# Side-chain preferences of an antibody Fv against a pyrin domain

The surface that the binder covers is largely helical. It combines acidic side chains from both ends of the target sequence, a mostly nonpolar stretch near the C terminus, and the short N-terminal loop. The target is a pyrin domain-containing protein from Percomorphaceae, and the binder is an antibody Fv made of heavy-chain (HC) and light-chain (LC) variable domains. Nothing here is measured: structures and outcomes alike are computed predictions.

Target sequence: MPPNTIRKALADTLEDLSKRDFEKFCHEILDRREEPRIRRNRLEGKNYLDVVDVLVCTFTESKALQVTVETLRQIDCNEDADALGEITVYISASI

Starting design: VH: QVQLQESGPGLVKPSQTLSLTCSFSGFSLSLSGSAVGWIRQPSGKGLEWLAYIEKKGEKNYNPSLKSRLTISKDTSKNQVSLKITSVTAADTAVYFCARQLLNILNYWGQGTLVTVSS VL: DIQMTQSTSSLSASVGDRVTITCRASQRISNRLAWYQQKPGKAVKLLIYYAKYLKSGVPSRFSGSGSGTDYTLTISSLQQEDFATYFCQQHYTNSLTFGQGTKLEIK

Here is the predicted structure of the unmutated complex.
Amino acid sequence: MPPNTIRKALADTLEDLSKRDFEKFCHEILDRREEPRIRRNRLEGKNYLDVVDVLVCTFTESKALQVTVETLRQIDCNEDADALGEITVYISASI
Amino acid sequence: QVQLQESGPGLVKPSQTLSLTCSFSGFSLSLSGSAVGWIRQPSGKGLEWLAYIEKKGEKNYNPSLKSRLTISKDTSKNQVSLKITSVTAADTAVYFCARQLLNILNYWGQGTLVTVSS
Amino acid sequence: DIQMTQSTSSLSASVGDRVTITCRASQRISNRLAWYQQKPGKAVKLLIYYAKYLKSGVPSRFSGSGSGTDYTLTISSLQQEDFATYFCQQHYTNSLTFGQGTKLEIK
């Protein structure tokens, strides 16, 4: 979807995680201490598209990218974190 | 460390098909935003973008050359291939592959020379 | 296709000089402009993207500016290793196009 490259980048990244890594990602999101926090019932049993919606609604698009990169690193998905982090730099430059 | 390396035939006869392979490391086409593109440069001349292929197999070709170009990938081998049909002397150039992110070519191979000569 | 024009094909300058290389697009490209450095026998390097942002690891003496159709690359204090050919490229459309290049000769 050309109008929202942030949402597409998040969706493409989370879609390609293994089931185990996706579950670790969601657990790590729920474990965040900083406000705003996400309640368990918003992520439990949700697919990757629902999780993208929750992240963007909770943090806004630019912060959702940052949170996603941080969380990928925390679960040792470092190649995915690096790729999404690089996209974030380019999207930020487009403003 | 992102690295790309081109492999090609060196010499090709007119009317034949030129086949090129890009082998890369330090990234995968399975990662978000990943694409690989091909660019060529005739001796002493400028750069001409040829094609790219994305993670999901989506392709884009230079419109002036589209009828002669075929790009493909092998994600498991970290390879991208380009074929140019019906070559002439005008296809003599150094051929580069490059990692492409949002239409920016952020890492390039060193290039491989292909000469079209009878 | 968007035509990119670098009106100067070669340029001579001395170490320590401030050098400016220009690039013009045939239409407005919303600052989607990249600059590349090419040296013989080496991989081409991305220097600048979105007209003014330096790629990580590029020395701060390189800077980019411009808007609309007119863009510049500036080297604030030319070094010996900056002898190279410089290309602009629009990244506005999926049909990528380059300027013809500007060869920078140090002397």
């Amino acid at each position: 979807m050309p109008p929202n490259t942030i949402r597409k980048a998040l969706a493409d990244t989370l879609e390609d995680l293994s089931k185990r890594d996706f579950e670790k990602f969601c657990h790590e999101i729920l474990d965040r201490r900083e406000e705003p926090r996400i309640r368990r019932n918003r992520l439990e049993g949700k697919n990757y598209l629902d999780v993208v919606d929750v992240l963007v609604c909770t943090f806004t698009e630019s912060k959702a990218l940052q949170v996603t990169v941080e969380t990928l690193r925390q679960i040792d998905c470092n190649e995915d974190a690096d790729a999404l982090g690089e996209i974030t730099v380019y999207i930020s430059a487009s403003i | 460390q992102v690295q790309l390396q081109e492999s090609g035939p060196g010499l090709v006869k007119p009317s034949q098909t030129l086949s090129l392979t890009c082998s890369f490391s330090g990234f995968s086409l399975s990662l978000s935003g990943s694409a690989v593109g091909w660019i060529r440069q005739p001796s002493g001349k400028g750069l001409e973008w040829l094609a790219y292929i994305e993670k999901k197999g989506e392709k884009n070709y230079n419109p002036s050359l589209k009828s002669r170009l075929t790009i493909s990938k092998d994600t498991s081998k970290n390879q991208v291939s380009l074929k140019i049909t019906s070559v002439t002397a005008a296809d003599t150039a150094v051929y580069f592959c490059a990692r492409q992110l949002l239409n920016i070519l952020n890492y390039w191979g060193q290039g491989t020379l292909v000469t079209v000569s009878s | 296709d968007i035509q990119m024009t670098q009106s100067t094909s070669s340029l001579s300058a001395s170490v320590g000089d401030r050098v400016t290389i220009t690039c013009r697009a045939s239409q407005r490209i919303s600052n989607r402009l990249a600059w590349y450095q090419q040296k013989p026998g080496k991989a081409v390097k991305l220097l600048i993207y979105y007209a003014k942002y330096l790629k990580s690891g590029v020395p701060s003496r390189f800077s980019g500016s411009g808007s609309g159709t007119d863009y510049t690359l500036t080297i604030s204090s030319l070094q010996q290793e900056d002898f190279a050919t410089y290309f602009c490229q629009q990244h506005y459309t999926n049909s990528l196009t380059f300027g013809q290049g500007t060869k920078l000769e140090i002397k």

Residues are numbered sequentially along each chain, without an antibody numbering scheme. Binder residues carry the prefix HC or LC, and unprefixed residues belong to the target. Each variant is built on and compared with the parent sequence, meaning the best design up to that point.

## 1. HC E54→W

Predicted affinity after HC E54→W, in CDR-H2, stands above that of the starting design. The starting design cannot be placed reliably on the target, so the glutamate has no contacts to compare. The tryptophan lies against M1 and P2 in the target's N-terminal loop. A broad indole ring plausibly suits methionine and proline better than a carboxylate does, and removing a negative charge may also help near so acidic a surface. The swap is carried forward.

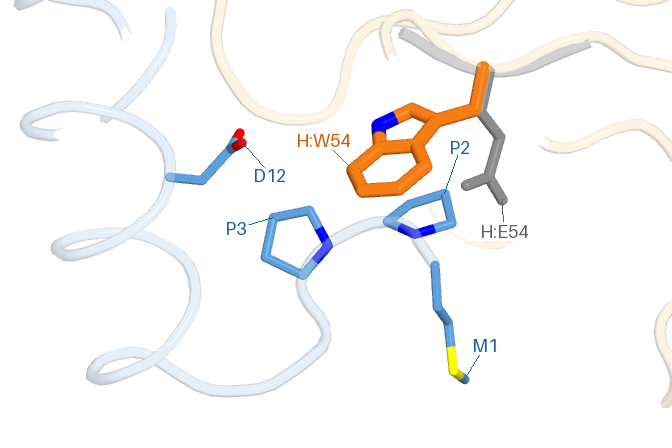
HC E54→W is shown with the old side chain in gray, the new one in orange, and target residues M1, P2, P3 and D12 in blue. Each close-up shows one of several predicted models, with close polar atoms joined by dashes; the discussion ignores those that don't recur across predictions.

## 2. HC K55→Y

Introduced into the parent sequence, HC K55→Y in CDR-H2 produces a predicted loss in binding. The lysine forms salt bridges with D12 and D16, whereas the tyrosine rests against D16 and hydrogen-bonds to it. HC K56 gains a contact with D12, but the hydrogen bonds to D12 from HC S32 and the backbone of HC G33 disappear. The cost may therefore lie in how the bulky ring disturbs its neighbors, and need not come from the lost charge alone. The swap is dropped.

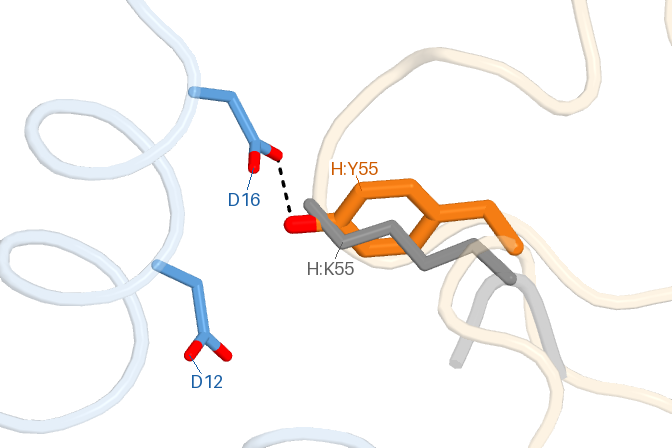
HC K55→Y is shown with target residues D12 and D16.

## 3. HC Y107→F

What is modeled in this case is HC Y107→F, in CDR-H3, and it appears to leave binding essentially unaffected. Either ring only grazes E86. The swap removes just the hydroxyl group, which seems to contribute little at this margin of the interface. The parent sequence keeps its tyrosine.

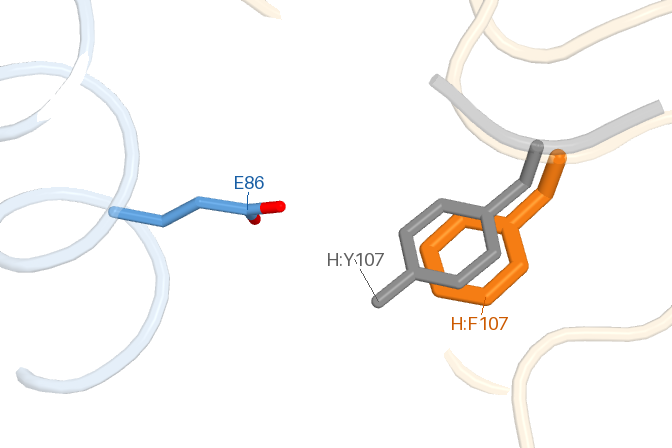
HC Y107→F is shown beside target residue E86.

## 4. HC N106→F

HC N106→F, also in CDR-H3, leaves the Fv a far weaker binder in the prediction. The asparagine hydrogen-bonds to E86, and with phenylalanine in its place the complex has no dependable modeled arrangement. A small amide is a natural partner for a carboxylate, while a phenyl ring offers no equivalent bond and needs more room. Either difference could be responsible, but there are no new contacts to check this against. The asparagine stays.

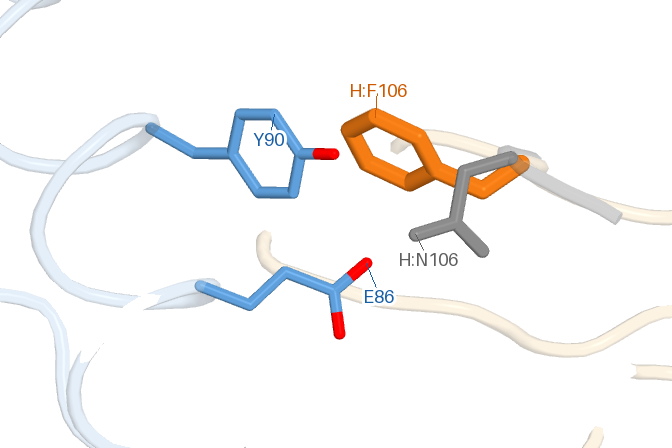
HC N106→F is shown with target residues E86 and Y90.

## 5. HC E58→D

Computed affinity after HC E58→D, in CDR-H2, stands about level with that of the parent sequence. Both acids form a hydrogen bond with the backbone of M1. Shortening the side chain by a methylene thus preserves the interaction, perhaps because the end of the target chain can adjust. The glutamate is retained.

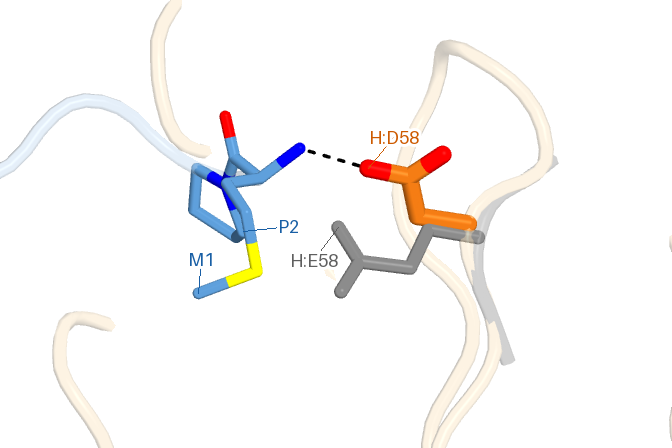
HC E58→D is shown near target residues M1 and P2.

## 6. HC S32→V

Placed in the parent sequence, HC S32→V in CDR-H1 produces a gain in predicted binding. The serine makes a hydrogen bond to D12. The valine gives up that bond and nestles among A9, D12, A83, L84 and I87, bridging helical segments from both ends of the target sequence. Apart from the aspartate, this patch is aliphatic, and covering it with a compact branched side chain probably outweighs the lost polar interaction. This variant becomes the parent sequence.

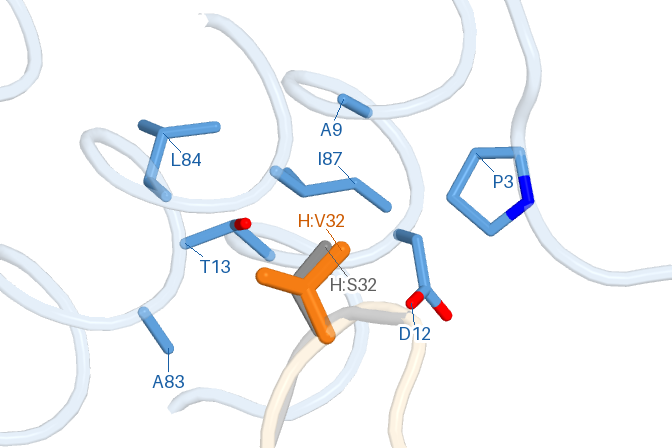
HC S32→V is shown among target residues P3, A9, D12, T13, A83, L84 and I87.

## 7. LC Y49→R

Here the modeled swap is LC Y49→R, at a framework position, and it appears to impair binding severely. The tyrosine lies against both Y90 and A93, while the arginine keeps only the contact with Y90. A flexible, charged side chain is presumably a poor substitute for a flat ring on this uncharged part of the helix. The result illustrates that a residue outside the CDRs can matter greatly. The swap is not kept.

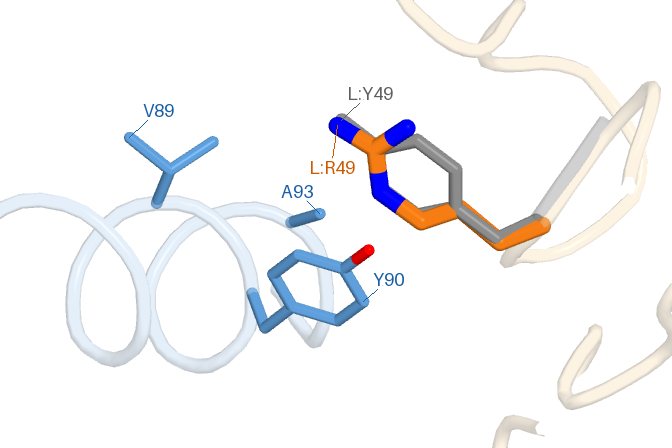
LC Y49→R is shown with target residues V89, Y90 and A93.

## 8. LC Y53→H

LC Y53→H, in CDR-L2, is predicted to leave the Fv about as good a binder as before. Histidine sits against A93 just as tyrosine does. An alanine presents only a methyl group, so the smaller ring is probably enough to cover it. The parent sequence is unchanged.

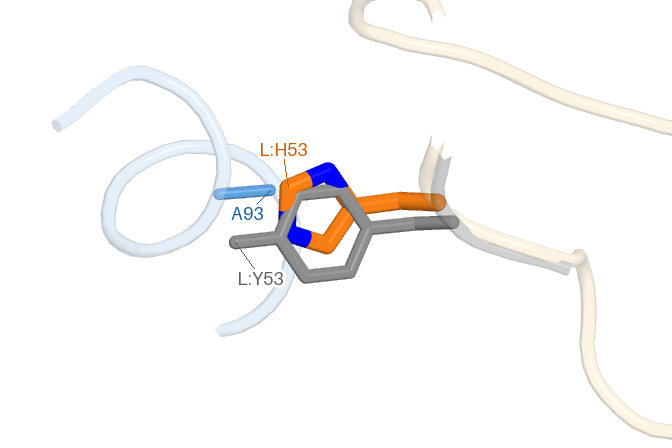
LC Y53→H is shown beside target residue A93.

## 9. HC L101→Y with LC Y53→I

Predicted affinity after HC L101→Y in CDR-H3 and LC Y53→I in CDR-L2 stands below that of the parent sequence. The leucine contacts E86, I87 and Y90. Its replacement keeps I87 and Y90 and adds a hydrogen bond to the backbone of P3, but loses E86. LC I53 still meets A93. Elsewhere, HC L102 parts from I87 and LC Y49 from A93.

One reading is that the larger CDR-H3 side chain unsettles the fit along the helix. Neither swap is examined alone, however, so the loss cannot be assigned to one of them. Both are discarded.

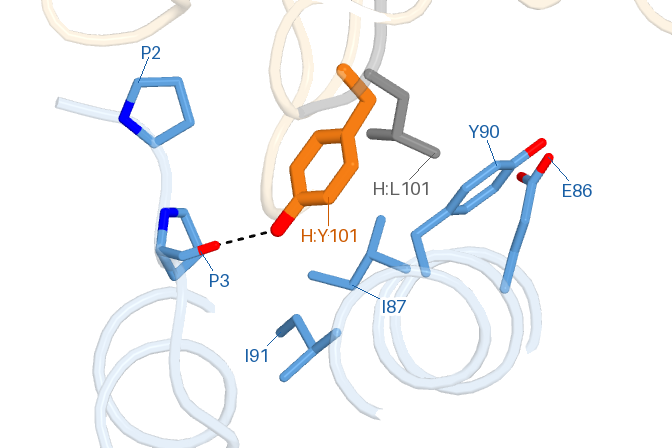
HC L101→Y is shown with target residues P2, P3, E86, I87, Y90 and I91.

## 10. LC Y50→Q

Introduced into the parent sequence, LC Y50→Q in CDR-L2 produces a loss in modeled binding. The tyrosine rests on A93 and S94. The glutamine preserves those contacts and adds a hydrogen bond to the backbone of S94, so the contacts do not explain the decline. Possibly the new bond fails to repay the cost of stripping water from a polar amide. The tyrosine remains.

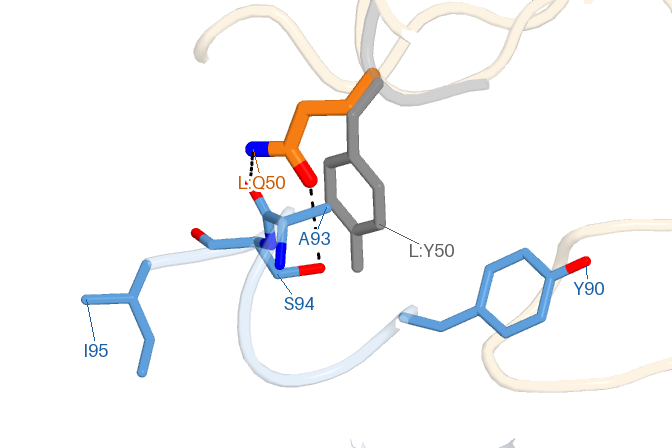
LC Y50→Q is shown with target residues Y90, A93, S94 and I95.

## 11. LC Y50→V with LC N94→Q

This variant models LC Y50→V in CDR-L2 together with LC N94→Q in CDR-L3, and the pair appears to leave binding much as it is. The valine keeps the contact with A93 but no longer reaches S94, which LC R32 now meets. At LC position 94, either amide merely brushes M1. Set beside variant 10, this suggests that nonpolar character may matter more than size at LC position 50, although the paired swaps could be offsetting each other. Neither is carried forward.

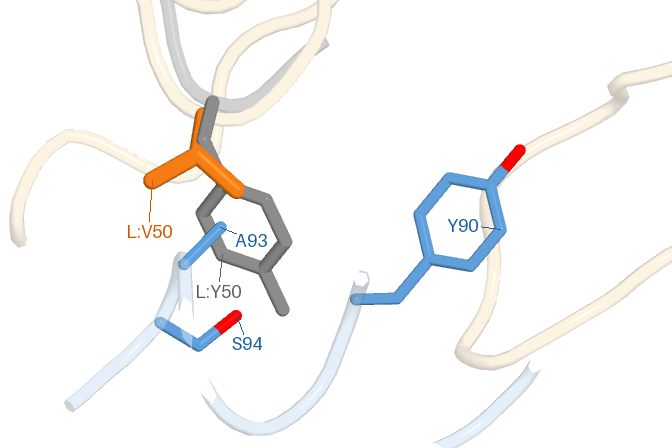
LC Y50→V is shown with target residues Y90, A93 and S94.

## 12. HC K55→N

HC K55→N, in CDR-H2, leaves the Fv a roughly equal binder by prediction. The lysine's salt bridges with D12 and D16 give way to a glancing contact between the asparagine and D16. The adjacent HC K56 transfers its own salt bridge from D12 to D16 while settling against D12. In addition, HC V32 loses touch with D12 and LC R32 reaches S94.

A charge at HC position 55 thus seems dispensable, perhaps because the neighboring lysine partly compensates. This fits the idea that bulk contributes to the loss in variant 2. The parent sequence stays as it is.

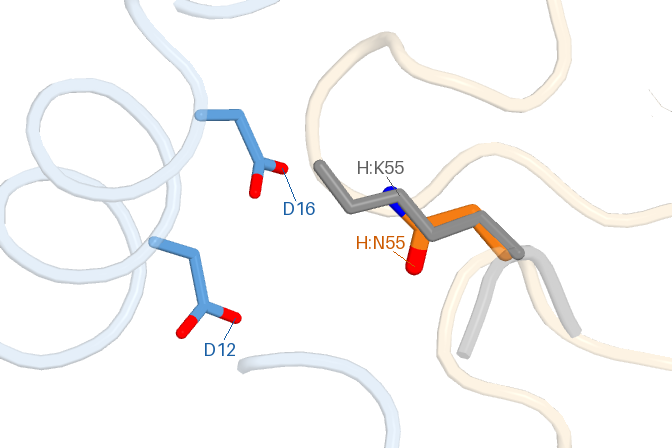
HC K55→N is shown with target residues D12 and D16.

## 13. HC L31→H

Expected affinity after HC L31→H, in CDR-H1, stands roughly level with that of the parent sequence. The leucine lies across E79, D80 and A83. The histidine keeps E79 and A83, loses D80, and forms a hydrogen bond with E79. On this partly acidic patch, the polar gain may balance the reduced packing. The leucine is kept.

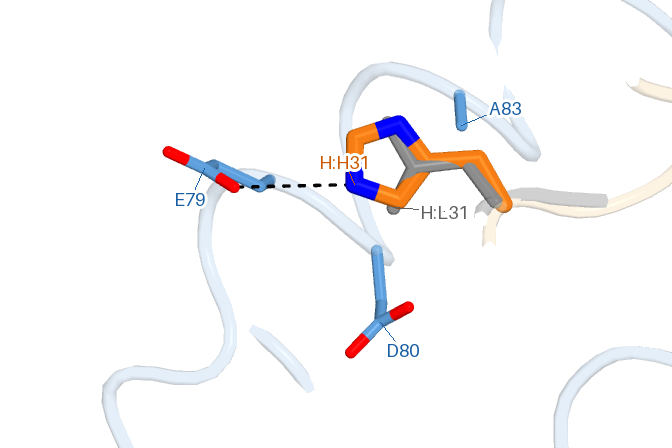
HC L31→H is shown with target residues E79, D80 and A83.

## 14. HC L31→K with HC K55→H

Introduced together, HC L31→K in CDR-H1 and HC K55→H in CDR-H2 produce a predicted loss in binding relative to the parent sequence. HC K31 stays against D80 and A83 and forms a salt bridge with D80, but gives up E79. HC H55 makes hydrogen bonds to D12 and D16 in place of the lysine's salt bridges. Nearby, HC V32 reaches P3, and HC K56 gains packing against D12 and a salt bridge with D16.

These mostly reasonable contacts do not account for the decline, and neither swap is isolated. A new salt bridge is evidently no guarantee of a better prediction. Both swaps are dropped.

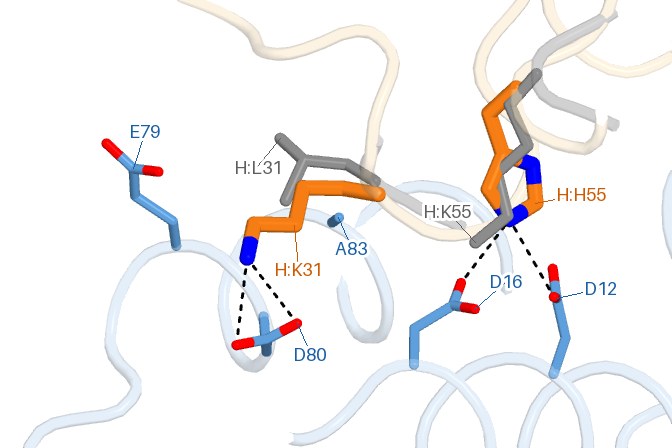
HC L31→K and HC K55→H are shown with target residues D12, D16, E79, D80 and A83.

## 15. HC K55→N with LC K55→Q

What is modeled here is HC K55→N in CDR-H2 combined with LC K55→Q in CDR-L2, and it appears to enhance binding. The heavy chain behaves as in variant 12: HC N55 only skims D16, HC K56 moves its salt bridge to D16 while resting against D12, and HC V32 loses D12. In the light chain, a lysine with no consistent target contact becomes a glutamine that hydrogen-bonds to Y90.

Since the HC swap alone is about neutral in the same parent sequence, the gain probably comes from LC K55→Q and its new bond, though it could depend on the pairing. Both swaps are carried forward.

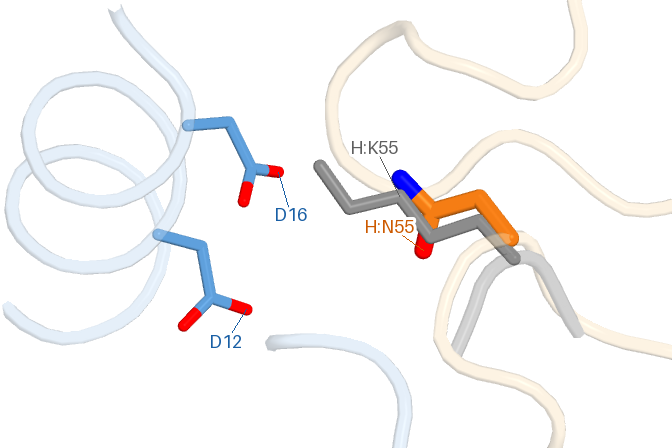
HC K55→N is shown beside target residues D12 and D16.

## 16. HC A35→G

HC A35→G, in CDR-H1, leaves the Fv a stronger binder in the prediction. Neither alanine nor glycine makes lasting contact with the target, so the effect seems indirect. In CDR-H2, HC W54 extends its contact to P3, and HC N55 gains a hydrogen bond to D16. Removing the methyl group may provide room or backbone freedom that lets the neighboring loop settle more closely. The swap is kept.

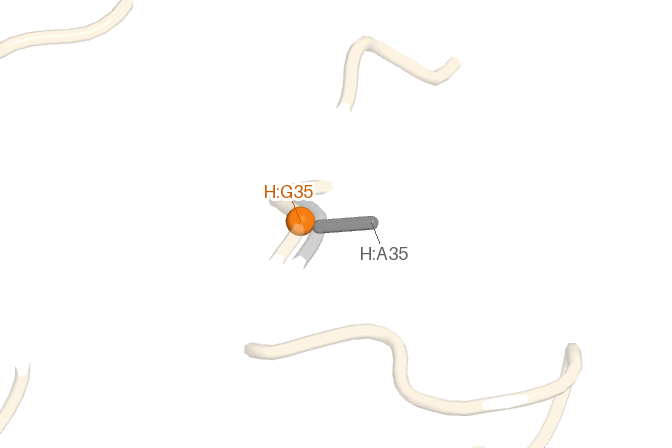
HC A35→G is shown with no target residue near enough to be drawn.

## The resulting design and what the target favors

The best design is variant 16, which carries HC S32→V, HC A35→G, HC E54→W, HC K55→N and LC K55→Q. Its predicted binding is far better than that of the starting design, and its interface is modeled with confidence.

Final design: VH: QVQLQESGPGLVKPSQTLSLTCSFSGFSLSLVGSGVGWIRQPSGKGLEWLAYIWNKGEKNYNPSLKSRLTISKDTSKNQVSLKITSVTAADTAVYFCARQLLNILNYWGQGTLVTVSS VL: DIQMTQSTSSLSASVGDRVTITCRASQRISNRLAWYQQKPGKAVKLLIYYAKYLQSGVPSRFSGSGSGTDYTLTISSLQQEDFATYFCQQHYTNSLTFGQGTKLEIK

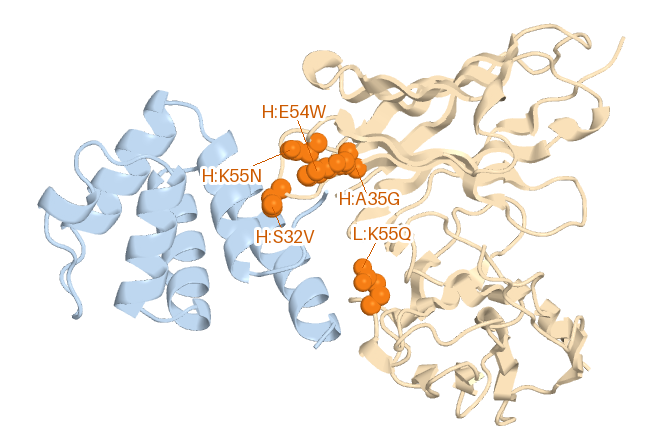
The whole final complex is shown with the target in pale blue, the binder in pale orange, and the side chains that differ from the start as orange spheres.

The predictions favor nonpolar cover for the target's nonpolar surfaces. This means a large aromatic at HC position 54 against M1, P2 and P3, and a compact aliphatic residue at HC position 32 against A9, A83 and L84. HC L101, HC L102, HC I104 and LC Y49 gather around Y90, while LC Y50 and LC Y53 continue the cover over A93.

Around these patches, the favored design supplies specific polar partners. HC R99 and the small amide of HC N106 engage E86, and HC N106 and LC Q55 hydrogen-bond to Y90. HC K56 pairs with E15 and D16, HC N55 bonds to D16, and HC E58 holds the backbone of M1. Away from direct contact, glycine is preferred to alanine at HC position 35. There is latitude for histidine at HC position 31 or LC position 53, aspartate at HC position 58, and phenylalanine at HC position 107.

The predictions argue most strongly against phenylalanine in place of HC N106 and arginine in place of LC Y49. They also disfavor tyrosine at HC position 55 and glutamine at LC position 50, even though each can hydrogen-bond to the target. On this surface, they favor side chains that match the local size and polarity while preserving the packing around Y90 and A93.